Engineer: The target is dihydrofolate reductase from Entomoplasmatales: MIKLVWAQSMNGVIAKDNNLPWNIKEEMQHFVKTTINHDVLMGRKTWDSLYQKPLKHRKNIVLSHQKNLQLPEGVLLISDLNNFIKPYQNSSKELIVIGGREVFDLVLPYADELIVSYIKDNYVGDIYAPNINSDEWHSTSVEPHLLFDVVTYVRNS

The starting minibinder is: SFRDRYVDAFADAPPIVFRAYQDFMAFRRAGGAAYSSRQIRETIAALERAYASLPDTEENAELREALREMLDELRRRLRSQ

Predicted complex (target, then binder):
Amino acid sequence: MIKLVWAQSMNGVIAKDNNLPWNIKEEMQHFVKTTINHDVLMGRKTWDSLYQKPLKHRKNIVLSHQKNLQLPEGVLLISDLNNFIKPYQNSSKELIVIGGREVFDLVLPYADELIVSYIKDNYVGDIYAPNINSDEWHSTSVEPHLLFDVVTYVRNS
Amino acid sequence: SFRDRYVDAFADAPPIVFRAYQDFMAFRRAGGAAYSSRQIRETIAALERAYASLPDTEENAELREALREMLDELRRRLRSQ
């Protein structure tokens, strides 16, 4: 079971200058609740952007081709995505991918679910969310909040 | 591609602490260059009030450490102006 999790603005922004353009407490709580006690995959730029790392009570996995990358004890470095994700395919074992855009693009063909927070405003940014193709994906739920909505997508049959 | 830099520490932070965090992140997003010495001092004061609101306990250790780092960054920026 492979899930992609991200937050984007109404105009599709997911980052500006290596930061989120917003700080919304309930959206931060949603992210923690969605990811806690799961295996979490991220790219090196996303890993570098975190201050408090590794993310607690989650198996942190970093995708990078940098063989000499120094990581804390308990953090897994991988360079071969296709072999790494095989145990999660056709399995109840969950992998949650949290970014960035390049890792989303690499994993998207294998994803079973997309869990997307839509922030209720437009923002200026330099990195955008992947396109969700309506020929391939449909929404199954919307969880409304004051400043954002969480939409869950599953792959079309 | 990026998450909140302090997502684990601040997701459940008290209101006064989360507001100070938002003020600091607004400073960071502006690149600091748009902030006057007065605005930097106001942001420092907000973070100092947040820090003072947190008892020195193990439960608050991560929040207190994050606030100290933010204060150190702002104090360095103020000295360079």

Analyst: All structures and effects on binding here are a model's predictions, not measurements.

Engineer: What do E62H and E65M, in the binder's fourth helix, do?

Analyst: Predicted affinity is about unchanged, so the parent stays. Histidine loses the salt bridge to target K56 but keeps the backbone hydrogen bond to Q52, while position 65 remains peripheral. That bridge seems dispensable here.

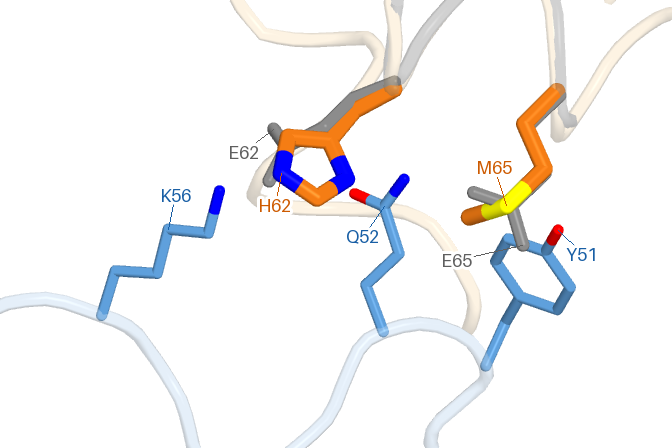
E62H and E65M near target Y51, Q52 and K56, with old side chains gray, new ones orange and target residues blue. In every panel, a dashed line is a polar contact in that particular model; the text goes by what most predictions agree on, which may be fewer bonds.

Engineer: What about R3S and D4R in the first helix?

Analyst: Predicted affinity falls sharply, and the binder has no reliable placement. In the parent, R3 pairs with target E27 and lies against F31, while D4 touches L20 and M28. Serine may be too short, or arginine unsuited to those hydrophobic neighbors.

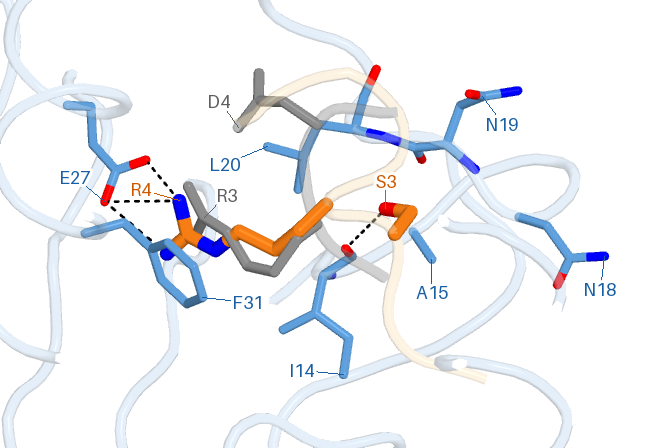
R3S and D4R with target L20, E27 and F31.

Engineer: And V7A, R29A, E65D and E69D?

Analyst: This design comes out far behind in the prediction, with its position uncertain. The alanines trim away side chains that rest on target M28 and F31 (V7) and hydrogen-bond to P21 and N23 (R29, second helix). Either loss could matter, as could shortening E69, which bonds to target Y51.

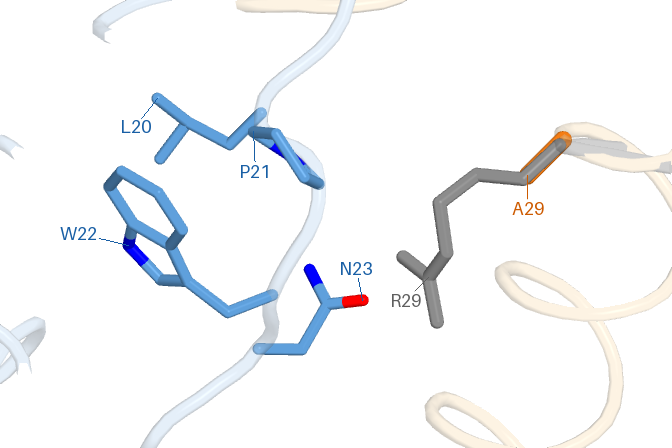
R29A laid onto the parent's pose, beside target L20, P21, W22 and N23.

Engineer: Suppose we make M25L and E69M.

Analyst: The pair is expected to hurt badly, leaving no trustworthy binding arrangement. Branched leucine may fit against target N23 less well than flexible methionine, and M69 cannot replace glutamate's hydrogen bond to target Y51.

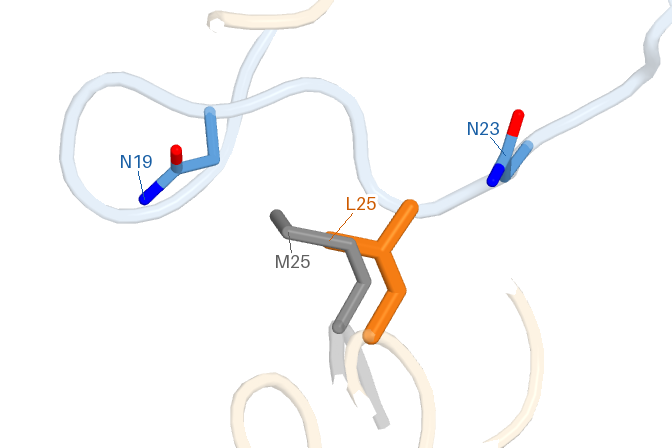
M25L beside target N19 and N23.

Engineer: How do R3K, R5L, Y6V and A11V fare, all in the first helix?

Analyst: They are predicted to be very damaging, and the docking becomes uncertain. The parent's R5 and Y6 lean on target Y51, and A11 on M28 and Q29. Valine favors helices less than alanine and might crowd that spot, but no single cause is isolated.

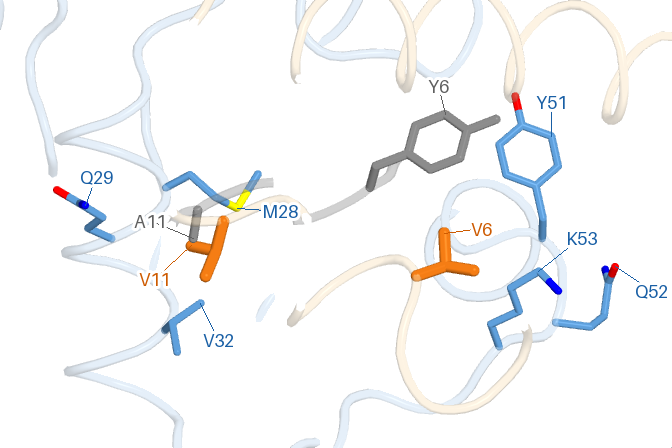
A11V and Y6V with target M28, Q29, V32 and Y51.

Engineer: Take R3L, R5F, F10V and A13G.

Analyst: Predicted affinity is far lower, with no dependable complex to inspect. Leucine cannot form the salt bridge to target E27. Glycine may also loosen the loop after the first helix, where the backbone of binder A13 bonds to target K25.

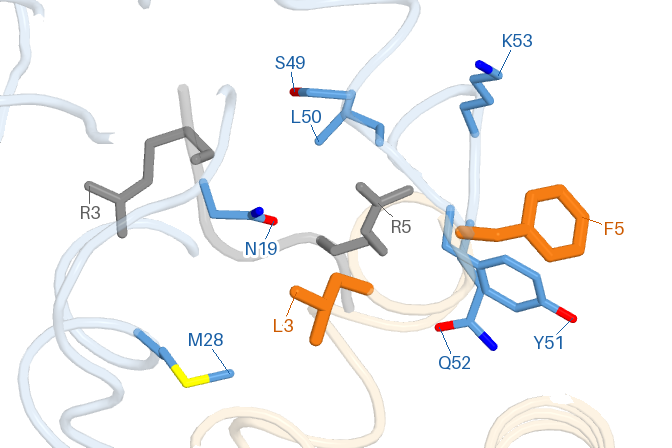
R5F and R3L laid onto the parent's pose, with target N19, M28 and Y51.

Engineer: What happens with A9Y, F10V, F18Y and R29W?

Analyst: Predicted affinity falls. Y9 gains a hydrogen bond to target K53, and Y18, in the second helix, bonds to N23 and K25. However, tryptophan trades arginine's hydrogen bonds to target P21 and N23 for packing, and binder D4 loses its own bond to N23. The new contacts apparently fail to compensate.

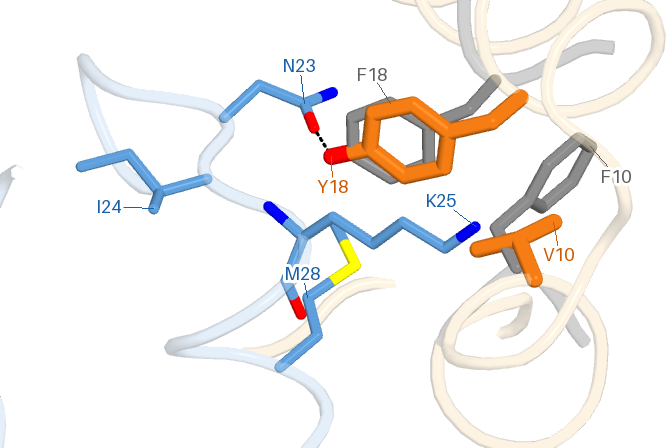
F18Y and F10V with target N23, I24, K25 and M28.

Engineer: And R3L, D8E, A66L and E69K?

Analyst: These are expected to hurt greatly, and no convincing placement emerges. The parent's D8, in the first helix, bonds to the backbone of target K56 and pairs with R58, a geometry that longer glutamate may miss. Binder positions 3 and 69 also give up their charged partners or original bonding groups.

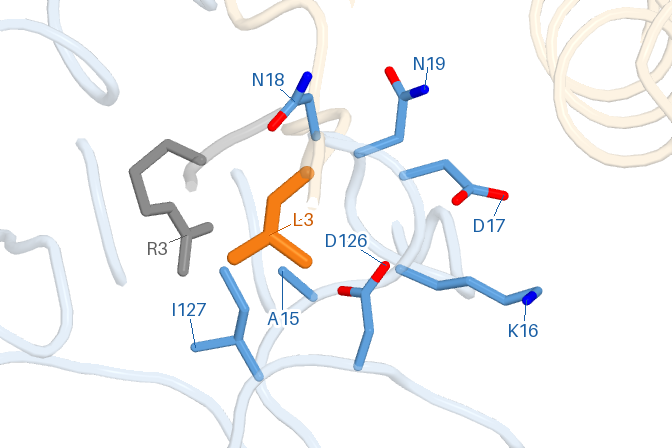
R3L laid onto the parent's pose, near target A15, N18 and N19.

Engineer: How about F10L in the first helix with P15E in the second?

Analyst: Predicted affinity rises, and this becomes the parent. Leucine nestles against target M28, which phenylalanine only grazed, while E15 just brushes K25. Binder R5 and E62 also pick up target K53. Better hydrophobic fit is plausible, though the mutations share the credit.

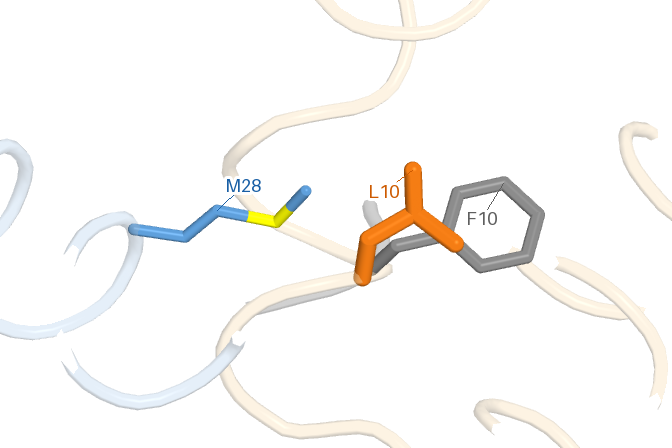
F10L beside target M28.

Engineer: What do R3E, D4M, L47V and A66L do on that background?

Analyst: They are predicted to be advantageous, giving a new parent. Methionine replaces aspartate's hydrogen bond to target S49 with nonpolar contact on L50, which may drive the gain. E3 still lies against target L20 and M28 but now faces E27 with a like charge, so the old salt bridge appears unnecessary. Binder V47 and L66, in the third and fourth helices, make no lasting target contact.

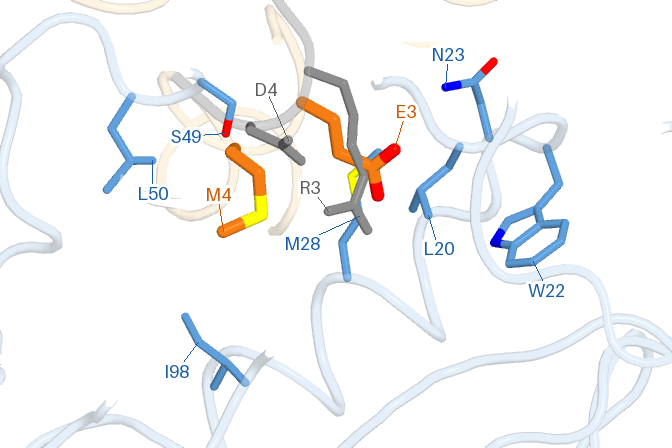
R3E and D4M with target L20, M28, S49 and L50.

Engineer: Then A11E and R28M?

Analyst: Predicted affinity is lower. E11 keeps alanine's contacts and adds target V32, while binder position 28, in the second helix, loses a faint touch on N19. The contacts don't explain the decline, though placing a charge beside target M28 and V32 may be costly.

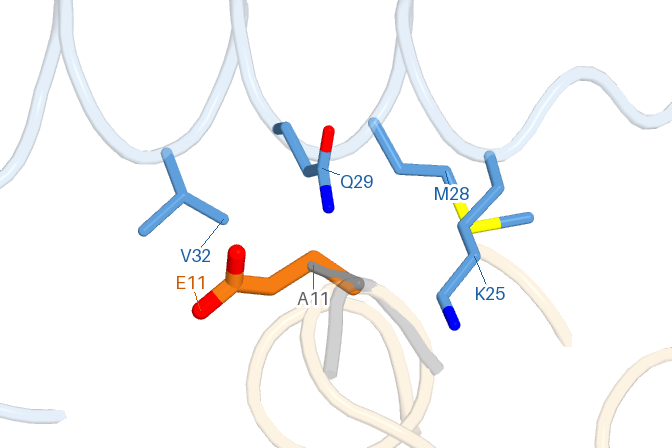
A11E with target K25, M28, Q29 and V32.

Engineer: Consider F2N, M4W, A11V and R29F.

Analyst: The design lands far behind in the prediction, without a settled binding mode. Phenylalanine cannot supply the hydrogen bonds that R29 now makes to N23 and the target backbone from L20 to W22. Tryptophan might also be too bulky beside target L50.

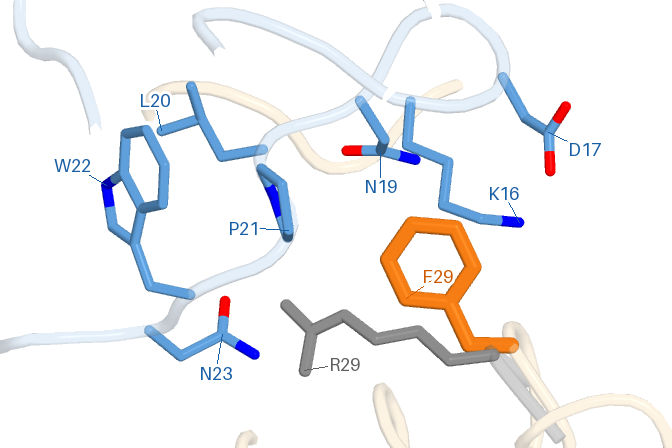
R29F with target L20, P21, W22 and N23.

Engineer: What about E3R and D8Y?

Analyst: Predicted affinity drops steeply, and the placement is unreliable. Tyrosine removes the salt bridge to target R58. Since arginine at binder position 3 was accommodated in earlier parents, D8Y is the likelier cause, although the background has changed.

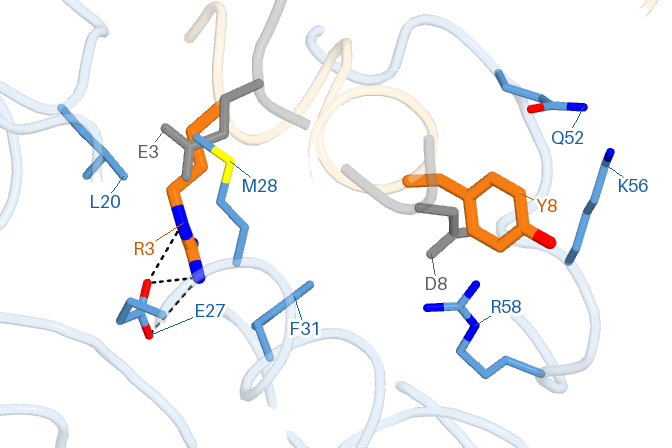
E3R and D8Y with target E27, M28, K56 and R58.

Engineer: And R5K with E62D?

Analyst: Both together are predicted to be tolerated, with no clear gain, so the parent stays. Lysine still lies along target L50 and Y51, touching K53 instead of bonding to its backbone. Aspartate keeps the salt bridges to K53 and K56. Preserving charge seems sufficient here.

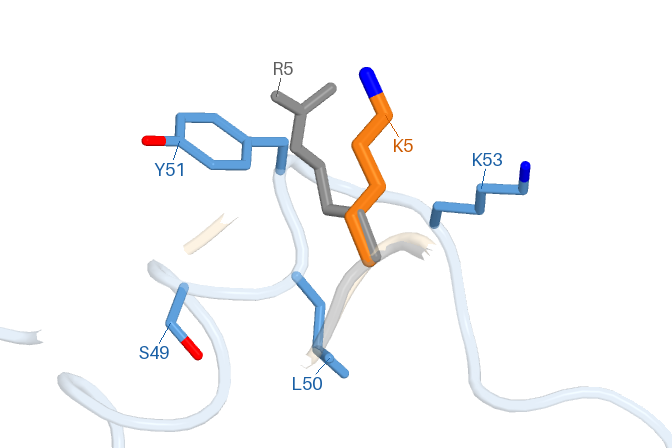
R5K with target S49, L50, Y51 and K53.

Engineer: How do V7H and M25L fare?

Analyst: They are expected to hurt severely, leaving the binder's position in doubt. The parent's V7 sits among target M28, F31 and V32, a greasy patch that probably suits polar histidine poorly. M25L also appeared in an earlier large decline, so either could be responsible.

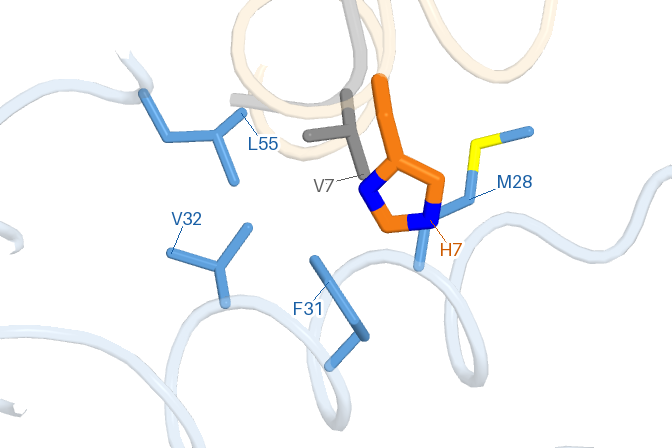
V7H with target M28, F31, V32 and L55.

Engineer: Suppose we combine S1A, A13R, M25H and R29K.

Analyst: Predicted affinity is much lower, with no credible docking. Binder loop residues S1 and A13 bond through their backbones, which the mutations retain. Suspicion falls more on the second helix: lysine lacks arginine's broad hydrogen-bonding head, and histidine changes the surface against target N23.

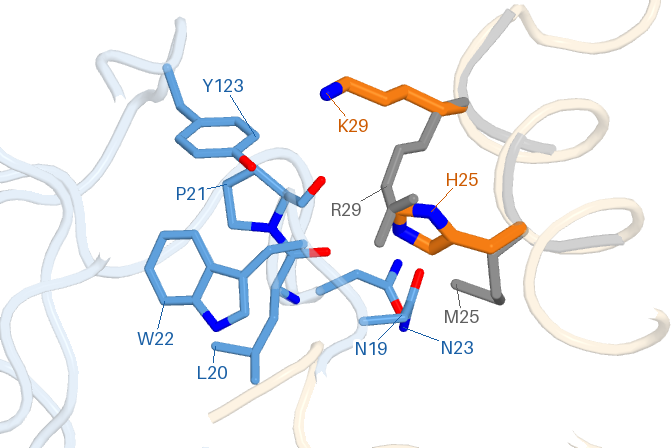
R29K and M25H laid onto the parent's pose, beside target L20, P21, W22 and N23.

Engineer: What about M4F, R5K, A45E and D72E?

Analyst: Predicted affinity holds about level, and the parent is kept. Phenylalanine reaches target F31 as well as L50, without evident benefit. K5 again lies along target L50, Y51 and K53, while binder positions 45 and 72 stay off the interface.

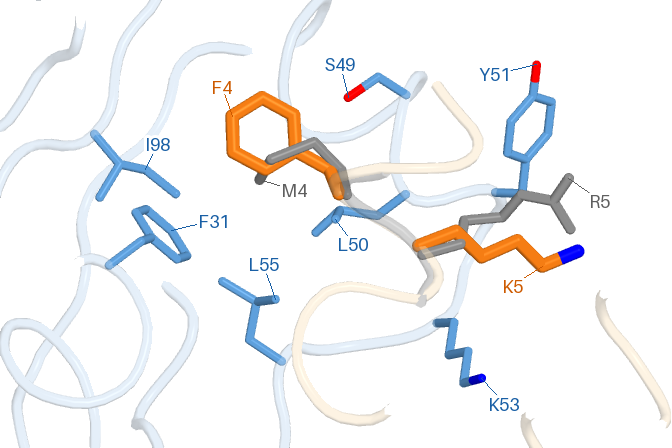
R5K and M4F with target F31, L50, Y51 and K53.

Engineer: And F2L, D12F, F18Y and Y21F?

Analyst: The set is predicted to be highly damaging, and no firm placement remains. Y21F deletes the hydroxyl that probably bonds to target N23, while F18Y adds one where the ring rests on N23, I24, K25 and M28. The parent's F2 and D12 only skim the target, so the second helix is more suspect.

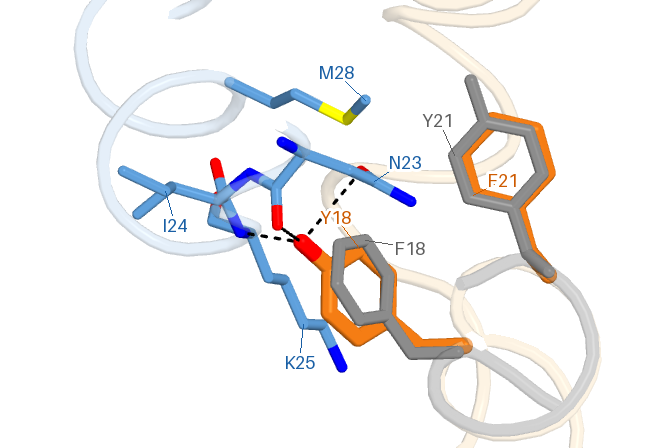
F18Y and Y21F with target N23, I24, K25 and M28.

Engineer: Which design is best overall?

Analyst: The one carrying R3E, D4M, F10L, P15E, L47V and A66L, which comes out far ahead of the start in the prediction, with a confidently modelled interface.

Its sequence is: SFEMRYVDALADAPEIVFRAYQDFMAFRRAGGAAYSSRQIRETIAAVERAYASLPDTEENAELRELLREMLDELRRRLRSQ

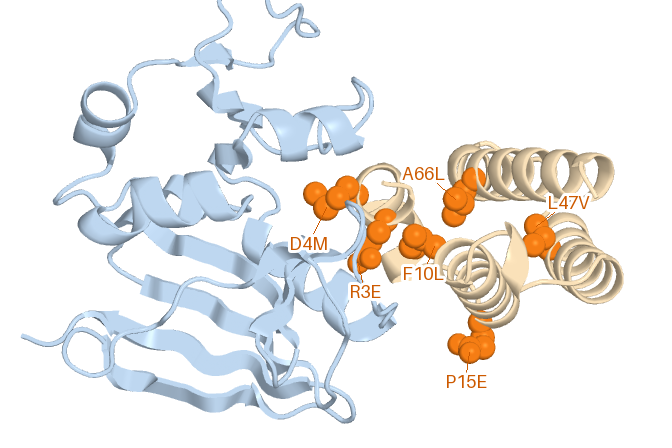
The final complex, with the target pale blue, the binder pale orange and side chains that differ from the start as orange spheres.

Engineer: What does this target want from a binder?

Analyst: The predictions favor a hydrophobic face on the binder's first helix: methionine or phenylalanine at 4 against target L50, valine at 7 against M28, F31 and V32, and leucine at 10 and small alanine at 11 against M28. Beside that face, they favor aspartate at 8 for target R58, and arginine or lysine at 5 along L50 and Y51.

On the binder's second helix, they favor keeping F18, Y21, Q22 and M25 around target N23, with R29 bonding to the adjacent loop backbone. Binder position 62 is more forgiving, and position 3 need not pair with target E27.

Since mutations always came in groups, individual assignments remain inferences. The predictions argue against polar or charged residues at binder positions 7 and 11, replacing D8, M25 or R29, and assuming that extra contacts mean tighter binding.